# A nanobody against a molybdopterin-binding domain protein

The target was an oxidoreductase molybdopterin-binding domain-containing protein from Bacteriovoracales.

Target sequence: MKTLVLSLALFGISAFAQIPRQKIKIMNQRLHKELKVVKVDYFTNIPSEEFYFVDPYQKNKKNKALAFSLENLFKHFAPDAKSVKLTAINLYQVIIQRNTERAKTTYVMYKQDGNWMENSDLGPLRVIRKGLGIIPNDKITKEGIDWIWMINEISFIYE

Starting nanobody, numbered sequentially along the chain: QVQLVESGGGLVQPGGSLRLSCAASGSISKLYNMGWYRQAPGEQRESVASMFKSGKRKYADSVKGRFTISRDNAKNTVALQMNSLKPEDTAVYYCHALYLSDSRAEEYWGQGTQVTVSS

Backbone model:
């Protein structure tokens, strides 16, 4: 009976060892200034949802996202910003305007199927949209323009 | 599947120039992008320049106007021309390639080449 207590501790340790080391910069374009540099686990401080989505970049696999809305991203870092610029590790960039119909269903995912995402999983942060099913092949390019991957910089724009 | 080998690093005085080259041991025409990263001691690795499959080029703000990325598909090489070098450009420079498969993103890294800018 004394050996049963030791087996529970090992499961908790494995989850923490998976946090990606890559840092994400949070920038304020009005101040031309870095606000904060964080690891991906910081984003657990933003109100988030769990939902399934169909991933066109993973053979239409149905994956479970843990993600926060763009609106919650703005409210957390920059309540008065008008748009956000997202930059990937390879310098790919998109700008997403606040308060559009598209933006209302746009989310930033930081866990997939309960796991932190490495770069090979298109992480640490990734844009997805809630409520889409299978995207027709002829529409994937247009739909996916702002589904940016491997985000390492978030810059708020006030104009 | 893709092997990357950098060359062209070295010691140079401030205001000098170096040209880095990255040779690939596979076809680079199918890669989503190739680029250059650098890492100084105690710093996080940062992207310096990127070349996309379309031919579009992107640069970090700290190097715009001084560095130029180029590609030679016939030689399977990507180069970084570094002009007006500063002490803060001192780092190990890495070639990087990104391949997008239907199942995953695949990254390839070179071994790195040292660039030192010092009087």
């Amino acid at each position: 009976m004394k050996t049963l207590v030791l087996s529970l501790a090992l499961f908790g340790i494995s989850a923490f060892a998976q946090i990606p080391r890559q840092k994400i910069k949070i920038m304020n374009q009005r101040l031309h200034k870095e606000l904060k540099v964080v690891k991906v686990d910081y984003f657990t401080n933003i109100p988030s949802e769990e939902f399934y989505f169909v991933d066109p970049y993973q053979k239409n696999k149905k994956n479970k996202a843990l993600a926060f809305s763009l609106e919650n991203l703005f409210k957390h870092f920059a309540p008065d910003a008008k748009s956000v610029k997202l930059t990937a590790i390879n310098l790919y960039q998109v700008i997403i305007q606040r308060n559009t119909e598209r933006a209302k269903t746009t989310y930033v995912m930081y866990k997939q199927d309960g796991n932190w995402m490495e770069n090979s999983d298109l992480g640490p942060l990734r844009v997805i949209r809630k409520g889409l099913g299978i995207i027709p092949n002829d529409k994937i390019t247009k739909e996916g323009i702002d589904w940016i991957w491997m985000i390492n910089e978030i810059s708020f724009i006030y104009e | 599947q893709v092997q990357l080998v950098e060359s062209g690093g070295g010691l140079v005085q401030p205001g000098g120039s170096l040209r880095l080259s990255c040779a690939a041991s596979g076809s680079i025409s199918k890669l989503y992008n190739m680029g250059w990263y650098r890492q100084a001691p105690g710093e996080q690795r940062e992207s310096v320049a990127s070349m996309f499959k379309s031919g579009k080029r992107k640069y970090a703000d700290s190097v715009k106007g001084r560095f130029t990325i180029s590609r030679d598909n016939a030689k399977n090489t990507v180069a970084l021309q570094m002009n007006s070098l500063k002490p803060e450009d001192t780092a190990v420079y890495y070639c990087h390639a990104l391949y997008l498969s239907d199942s995953r993103a695949e990254e390839y890294w070179g071994q790195g080449t040292q660039v030192t800018v010092s009087s």

All structures were computed, and every binding outcome was a prediction drawn from their interfaces rather than a measurement.

## The three CDR loops

After M34V/D102A in round 1, the binder showed a predicted loss in affinity relative to the reference, initially the starting design. M34 in CDR1 had made no stable target contact, while D102 in CDR3 had rested against target K59. Alanine removed a negative charge beside that lysine, a plausible cost, but the variant could not be placed reliably.

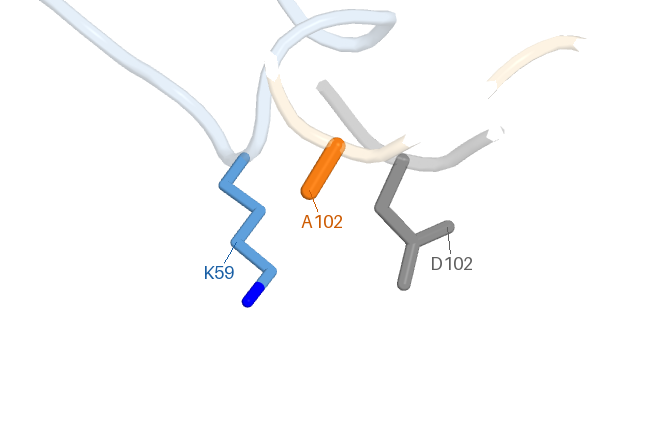
D102A beside target K59, with the old side chain gray, the new one orange and target residues blue. In every panel, a dashed line is a polar contact in that particular model; the text counts only contacts that most of the models share.

In round 2, K53N/K58N was predicted to weaken binding greatly. Of these CDR2 lysines, only K58 had held a steady contact, against target L91. Asparagine may have been a poor, polar partner for leucine, though no dependable pose emerged to test that idea.

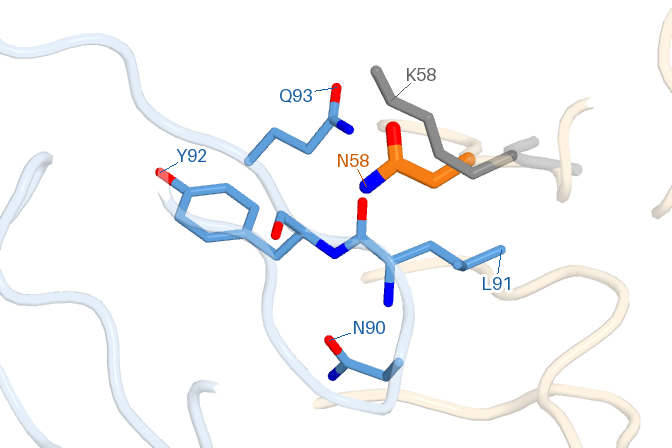
K58N near target N90, L91, Y92 and Q93.

N33L/A105L, applied in round 3, yielded a much looser binder in the model. N33 in CDR1 had hydrogen-bonded to target N90, and A105 in CDR3 had lain against target S120, bonded backbone to backbone. Leucine could not supply the former bond and may have crowded the latter; the variant's placement was uncertain.

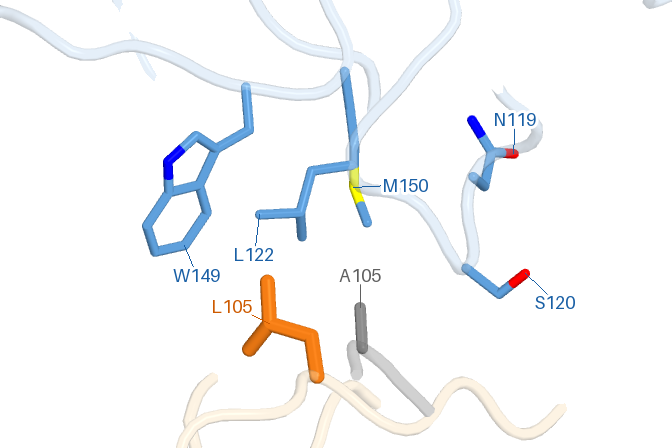
A105L laid onto the earlier pose, near target S120, W149 and M150.

## Around target Y57, N90 and L91

After N33T/S103G in round 4, the binder showed a large predicted gain in affinity and became the reference. T33 kept the packing against target N90 without the hydrogen bond. In CDR3, S103 had only grazed target Q58, whereas G103 formed a backbone-to-backbone hydrogen bond with target Y57. Glycine's flexibility perhaps allowed that approach, although the edits' contributions could not be separated. Meanwhile, D102 lost its packing on target K59, and R104 its hydrogen bond to target S120.

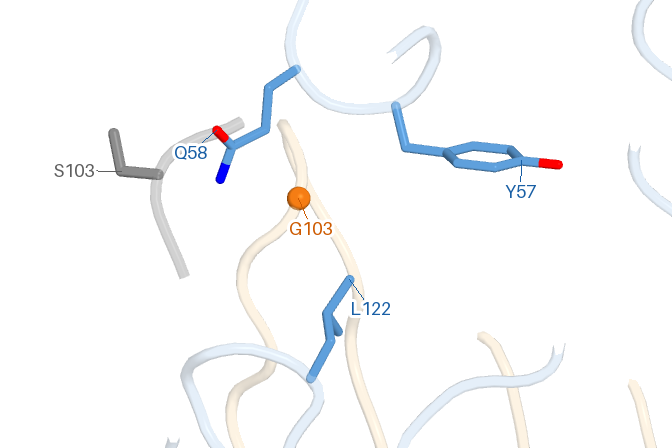
S103G near target Y57, Q58 and L122, with the old binder laid onto the new pose.

In round 5, Y32V/K58A was predicted to strengthen binding, and both edits joined the reference. V32 in CDR1 brushed target W149 as well as N90, which Y32 had also skimmed. A58 still packed against target L91, suggesting that a methyl group sufficed there. R104 regained its bond to target S120, while framework Q44 lost a contact with target K23. These modest changes did not clearly explain the gain.

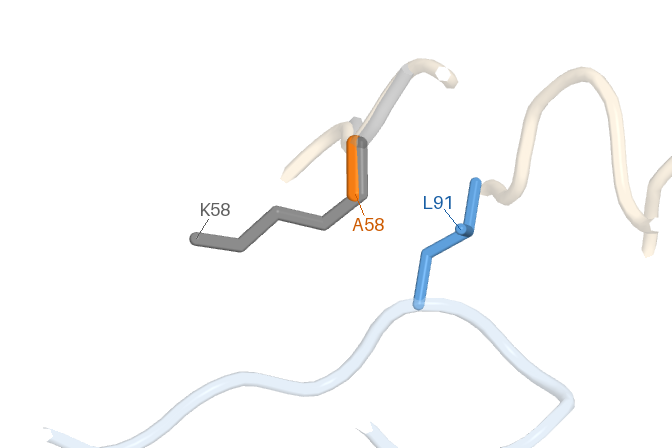
K58A beside target L91.

## CDR3 and the target loops

L98Y/D102Y, applied in round 6, yielded a far looser predicted binder. In CDR3, Y98 kept leucine's contact with target M150 and added a hydrogen bond to target W149. Y102 replaced the reference's salt bridge to target K59 with packing and hydrogen bonds at target Q58 and K59. However, T33 left target N90, A105 left target M150, and framework Y37 lost its bond to the backbone of target I89. The new bonds apparently could not offset these losses.

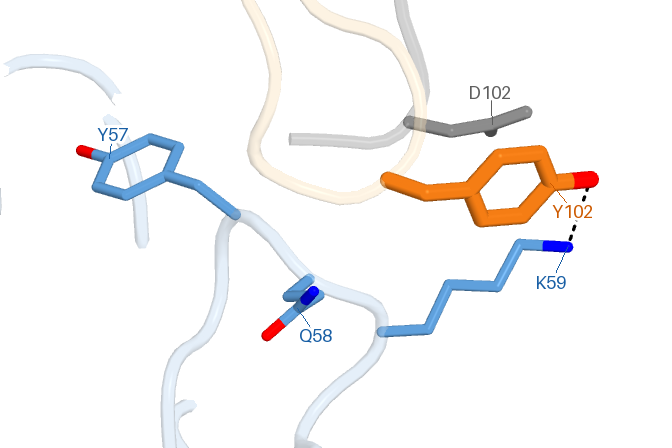
D102Y near target Y57, Q58 and K59.

After R104K/A105L in round 7, the modelled affinity fell below that of the reference. R104 had hydrogen-bonded to target S120 and formed a salt bridge with target D121; K104, despite keeping the charge, packed against target K59 instead. L105 traded target S120 and M150 for L122, W149 and a backbone bond to Y57. The pose shifted, separating T33 and F52 from target N90 and breaking the bond from Y37 to target I89.

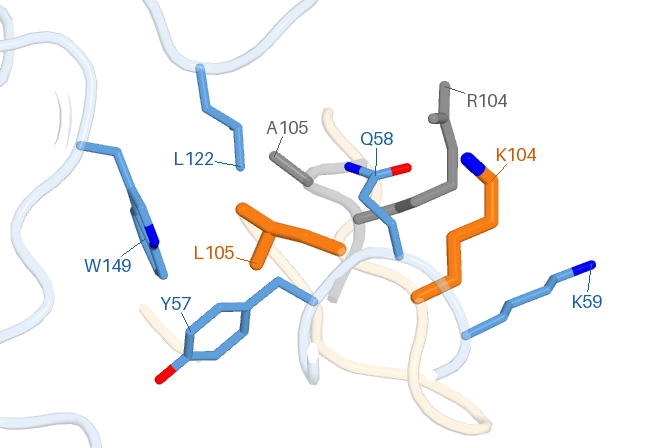
R104K/A105L near target Y57, K59, L122 and W149, with the old binder laid onto the new pose.

In round 8, G103H/A105N was predicted to weaken binding sharply. Both original residues were small and had bonded through their backbones, to target Y57 and S120 respectively. Larger side chains may have obstructed such close approaches, but no reliable pose was available to show it.

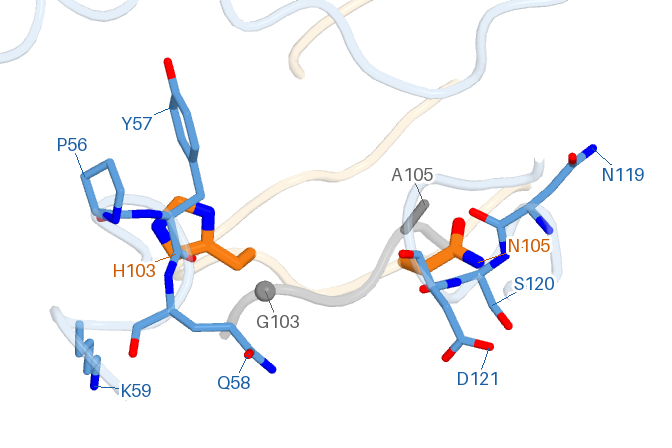
G103H/A105N laid onto the earlier pose, near target Y57, Q58, S120 and D121.

L98V/A105L, applied in round 9, yielded a much looser binder in the model. The shorter V98 lost leucine's contact with target M150, and L105 left target S120 to pack against Y57, L122 and W149. The pose shifted, with the same losses at target N90 and I89 as in round 7. The shared A105L was the likely cause of that movement, its bulk perhaps demanding a different seat.

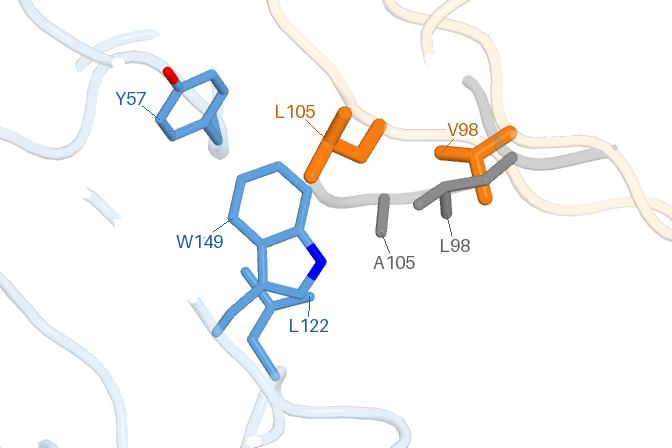
L98V/A105L near target Y57, L122 and W149, with the old binder laid onto the new pose.

## The target N90–Y92 patch and the CDR3 contacts

After F52V/G103Y in round 10, the binder showed a large predicted loss in affinity. F52 in CDR2 had spanned target N90 and Y92, a reach valine probably lacked, while tyrosine added bulk where G103 had met the backbone of target Y57. The variant's position on the target remained unresolved.

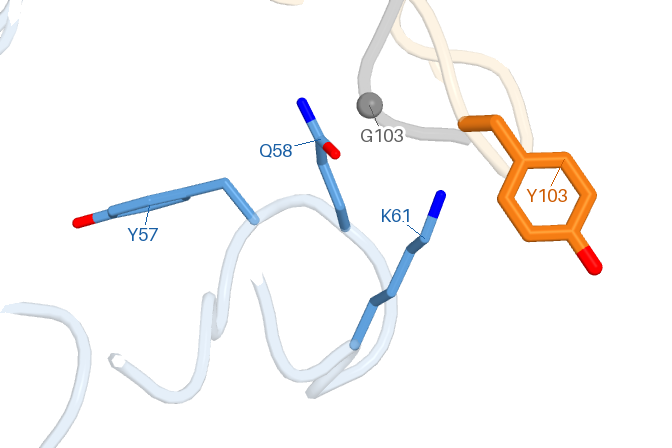
G103Y near target Y57, Q58 and K61.

In round 11, T33S/A105H was predicted to weaken binding greatly. Serine lacked the methyl group that may have helped T33 pack against target N90, and histidine put a ring where A105 had fitted against target S120 and M150. Without a trustworthy pose, both explanations stayed tentative.

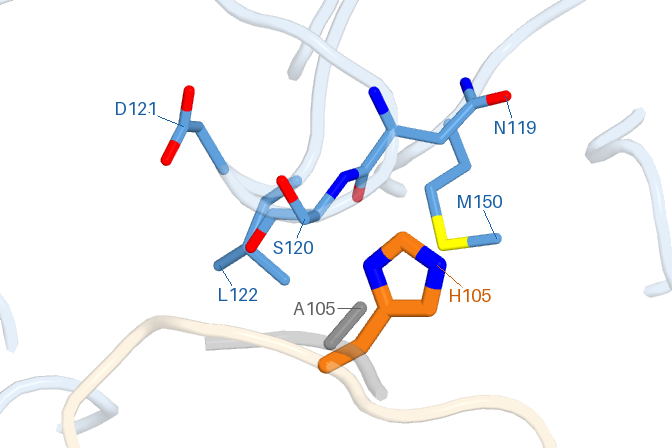
A105H near target S120, D121, L122 and M150.

F52I/D102Y, applied in round 12, yielded a far looser predicted binder, which sat in a different pose. I52 abandoned target N90 and Y92 and only skimmed target N60 and N137. Y102, without aspartate's salt bridge to target K59, lay against target N90 and M150. Removing two anchors together may have let the binder reorient.

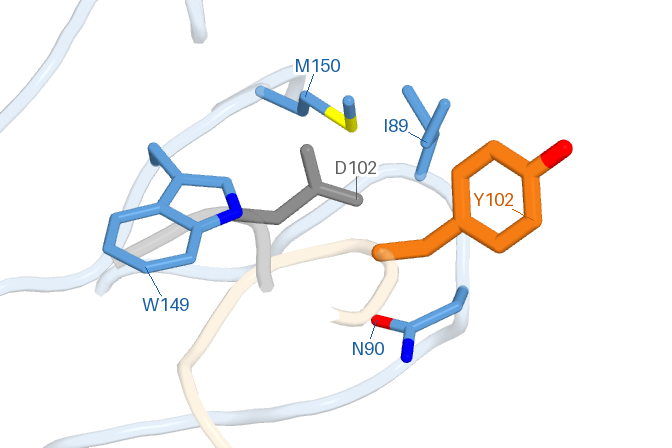
D102Y near target I89, N90, W149 and M150, with the old binder laid onto the new pose.

After L100I/R104V in round 13, the modelled affinity dropped steeply. In CDR3, isoleucine altered the shape of the side chain that had packed against target W149, and valine could reproduce neither arginine's hydrogen bond to target S120 nor its salt bridge to D121. No convincing pose was found.

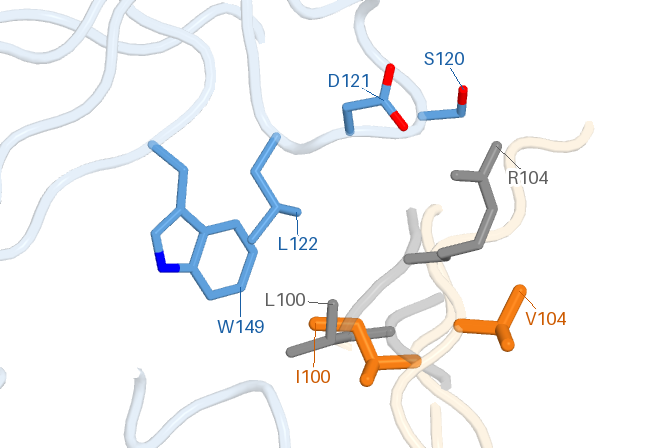
L100I/R104V laid onto the earlier pose, near target S120, D121, L122 and W149.

In round 14, T33D/F52L was predicted to weaken binding markedly. D33 exchanged packing for a hydrogen bond with target N90, while L52 kept target Y92 but lost N90. A105 also lost target M150. Packing over that asparagine seemed to matter more than bonding to its side chain.

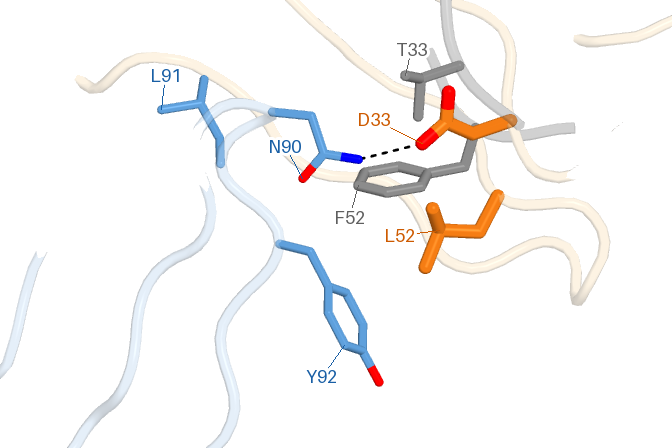
T33D/F52L near target N90, L91 and Y92.

F52H/E107T, applied in round 15, yielded a much looser binder in the model. H52 retained target Y92 but not N90, and T107 in CDR3 lost glutamate's faint contacts with target I89 and N119. T33 gained a hydrogen bond to target N90 and V32 packed against target W149, but A105 again left target M150. The smaller, more polar histidine ring appeared an incomplete substitute for phenylalanine.

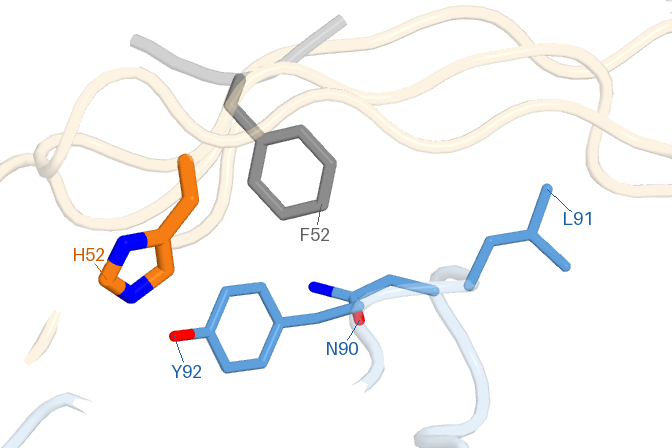
F52H near target N90, L91 and Y92.

## What the target wants from a binder

The best design was the reference from round 5, carrying Y32V/N33T/K58A/S103G. It had a confidently modelled interface and was predicted to bind far more tightly than the start.

Final sequence: QVQLVESGGGLVQPGGSLRLSCAASGSISKLVTMGWYRQAPGEQRESVASMFKSGKRAYADSVKGRFTISRDNAKNTVALQMNSLKPEDTAVYYCHALYLSDGRAEEYWGQGTQVTVSS

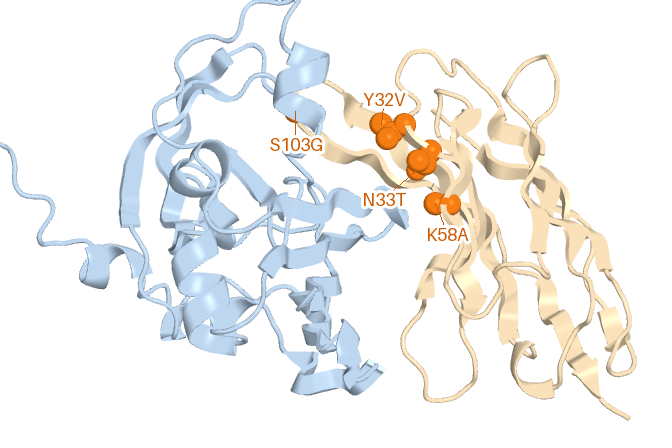
The final complex, with the target pale blue, the binder pale orange and side chains differing from the start as orange spheres.

The predictions favored two cooperating sets of contacts. In one, binder T33 and F52 packed over target N90, with F52 also reaching Y92. Binder Y37 and S50 hydrogen-bonded to the backbone of target I89 and N90, while binder S47 and A58 met target L91.

In the other, CDR3 supplied leucines at 98 and 100 for target M150 and W149, aspartate at 102 for target K59, and arginine at 104 for target S120 and D121. Glycine at 103 and alanine at 105 suited close backbone pairing with target Y57 and S120.

The predictions disfavored enlarging G103 or A105, replacing F52 with smaller residues, and giving up either salt bridge, even when new contacts appeared. Because every edit came with a partner, these preferences were inferences, best supported at binder positions 52 and 105, where several different replacements all accompanied predicted losses.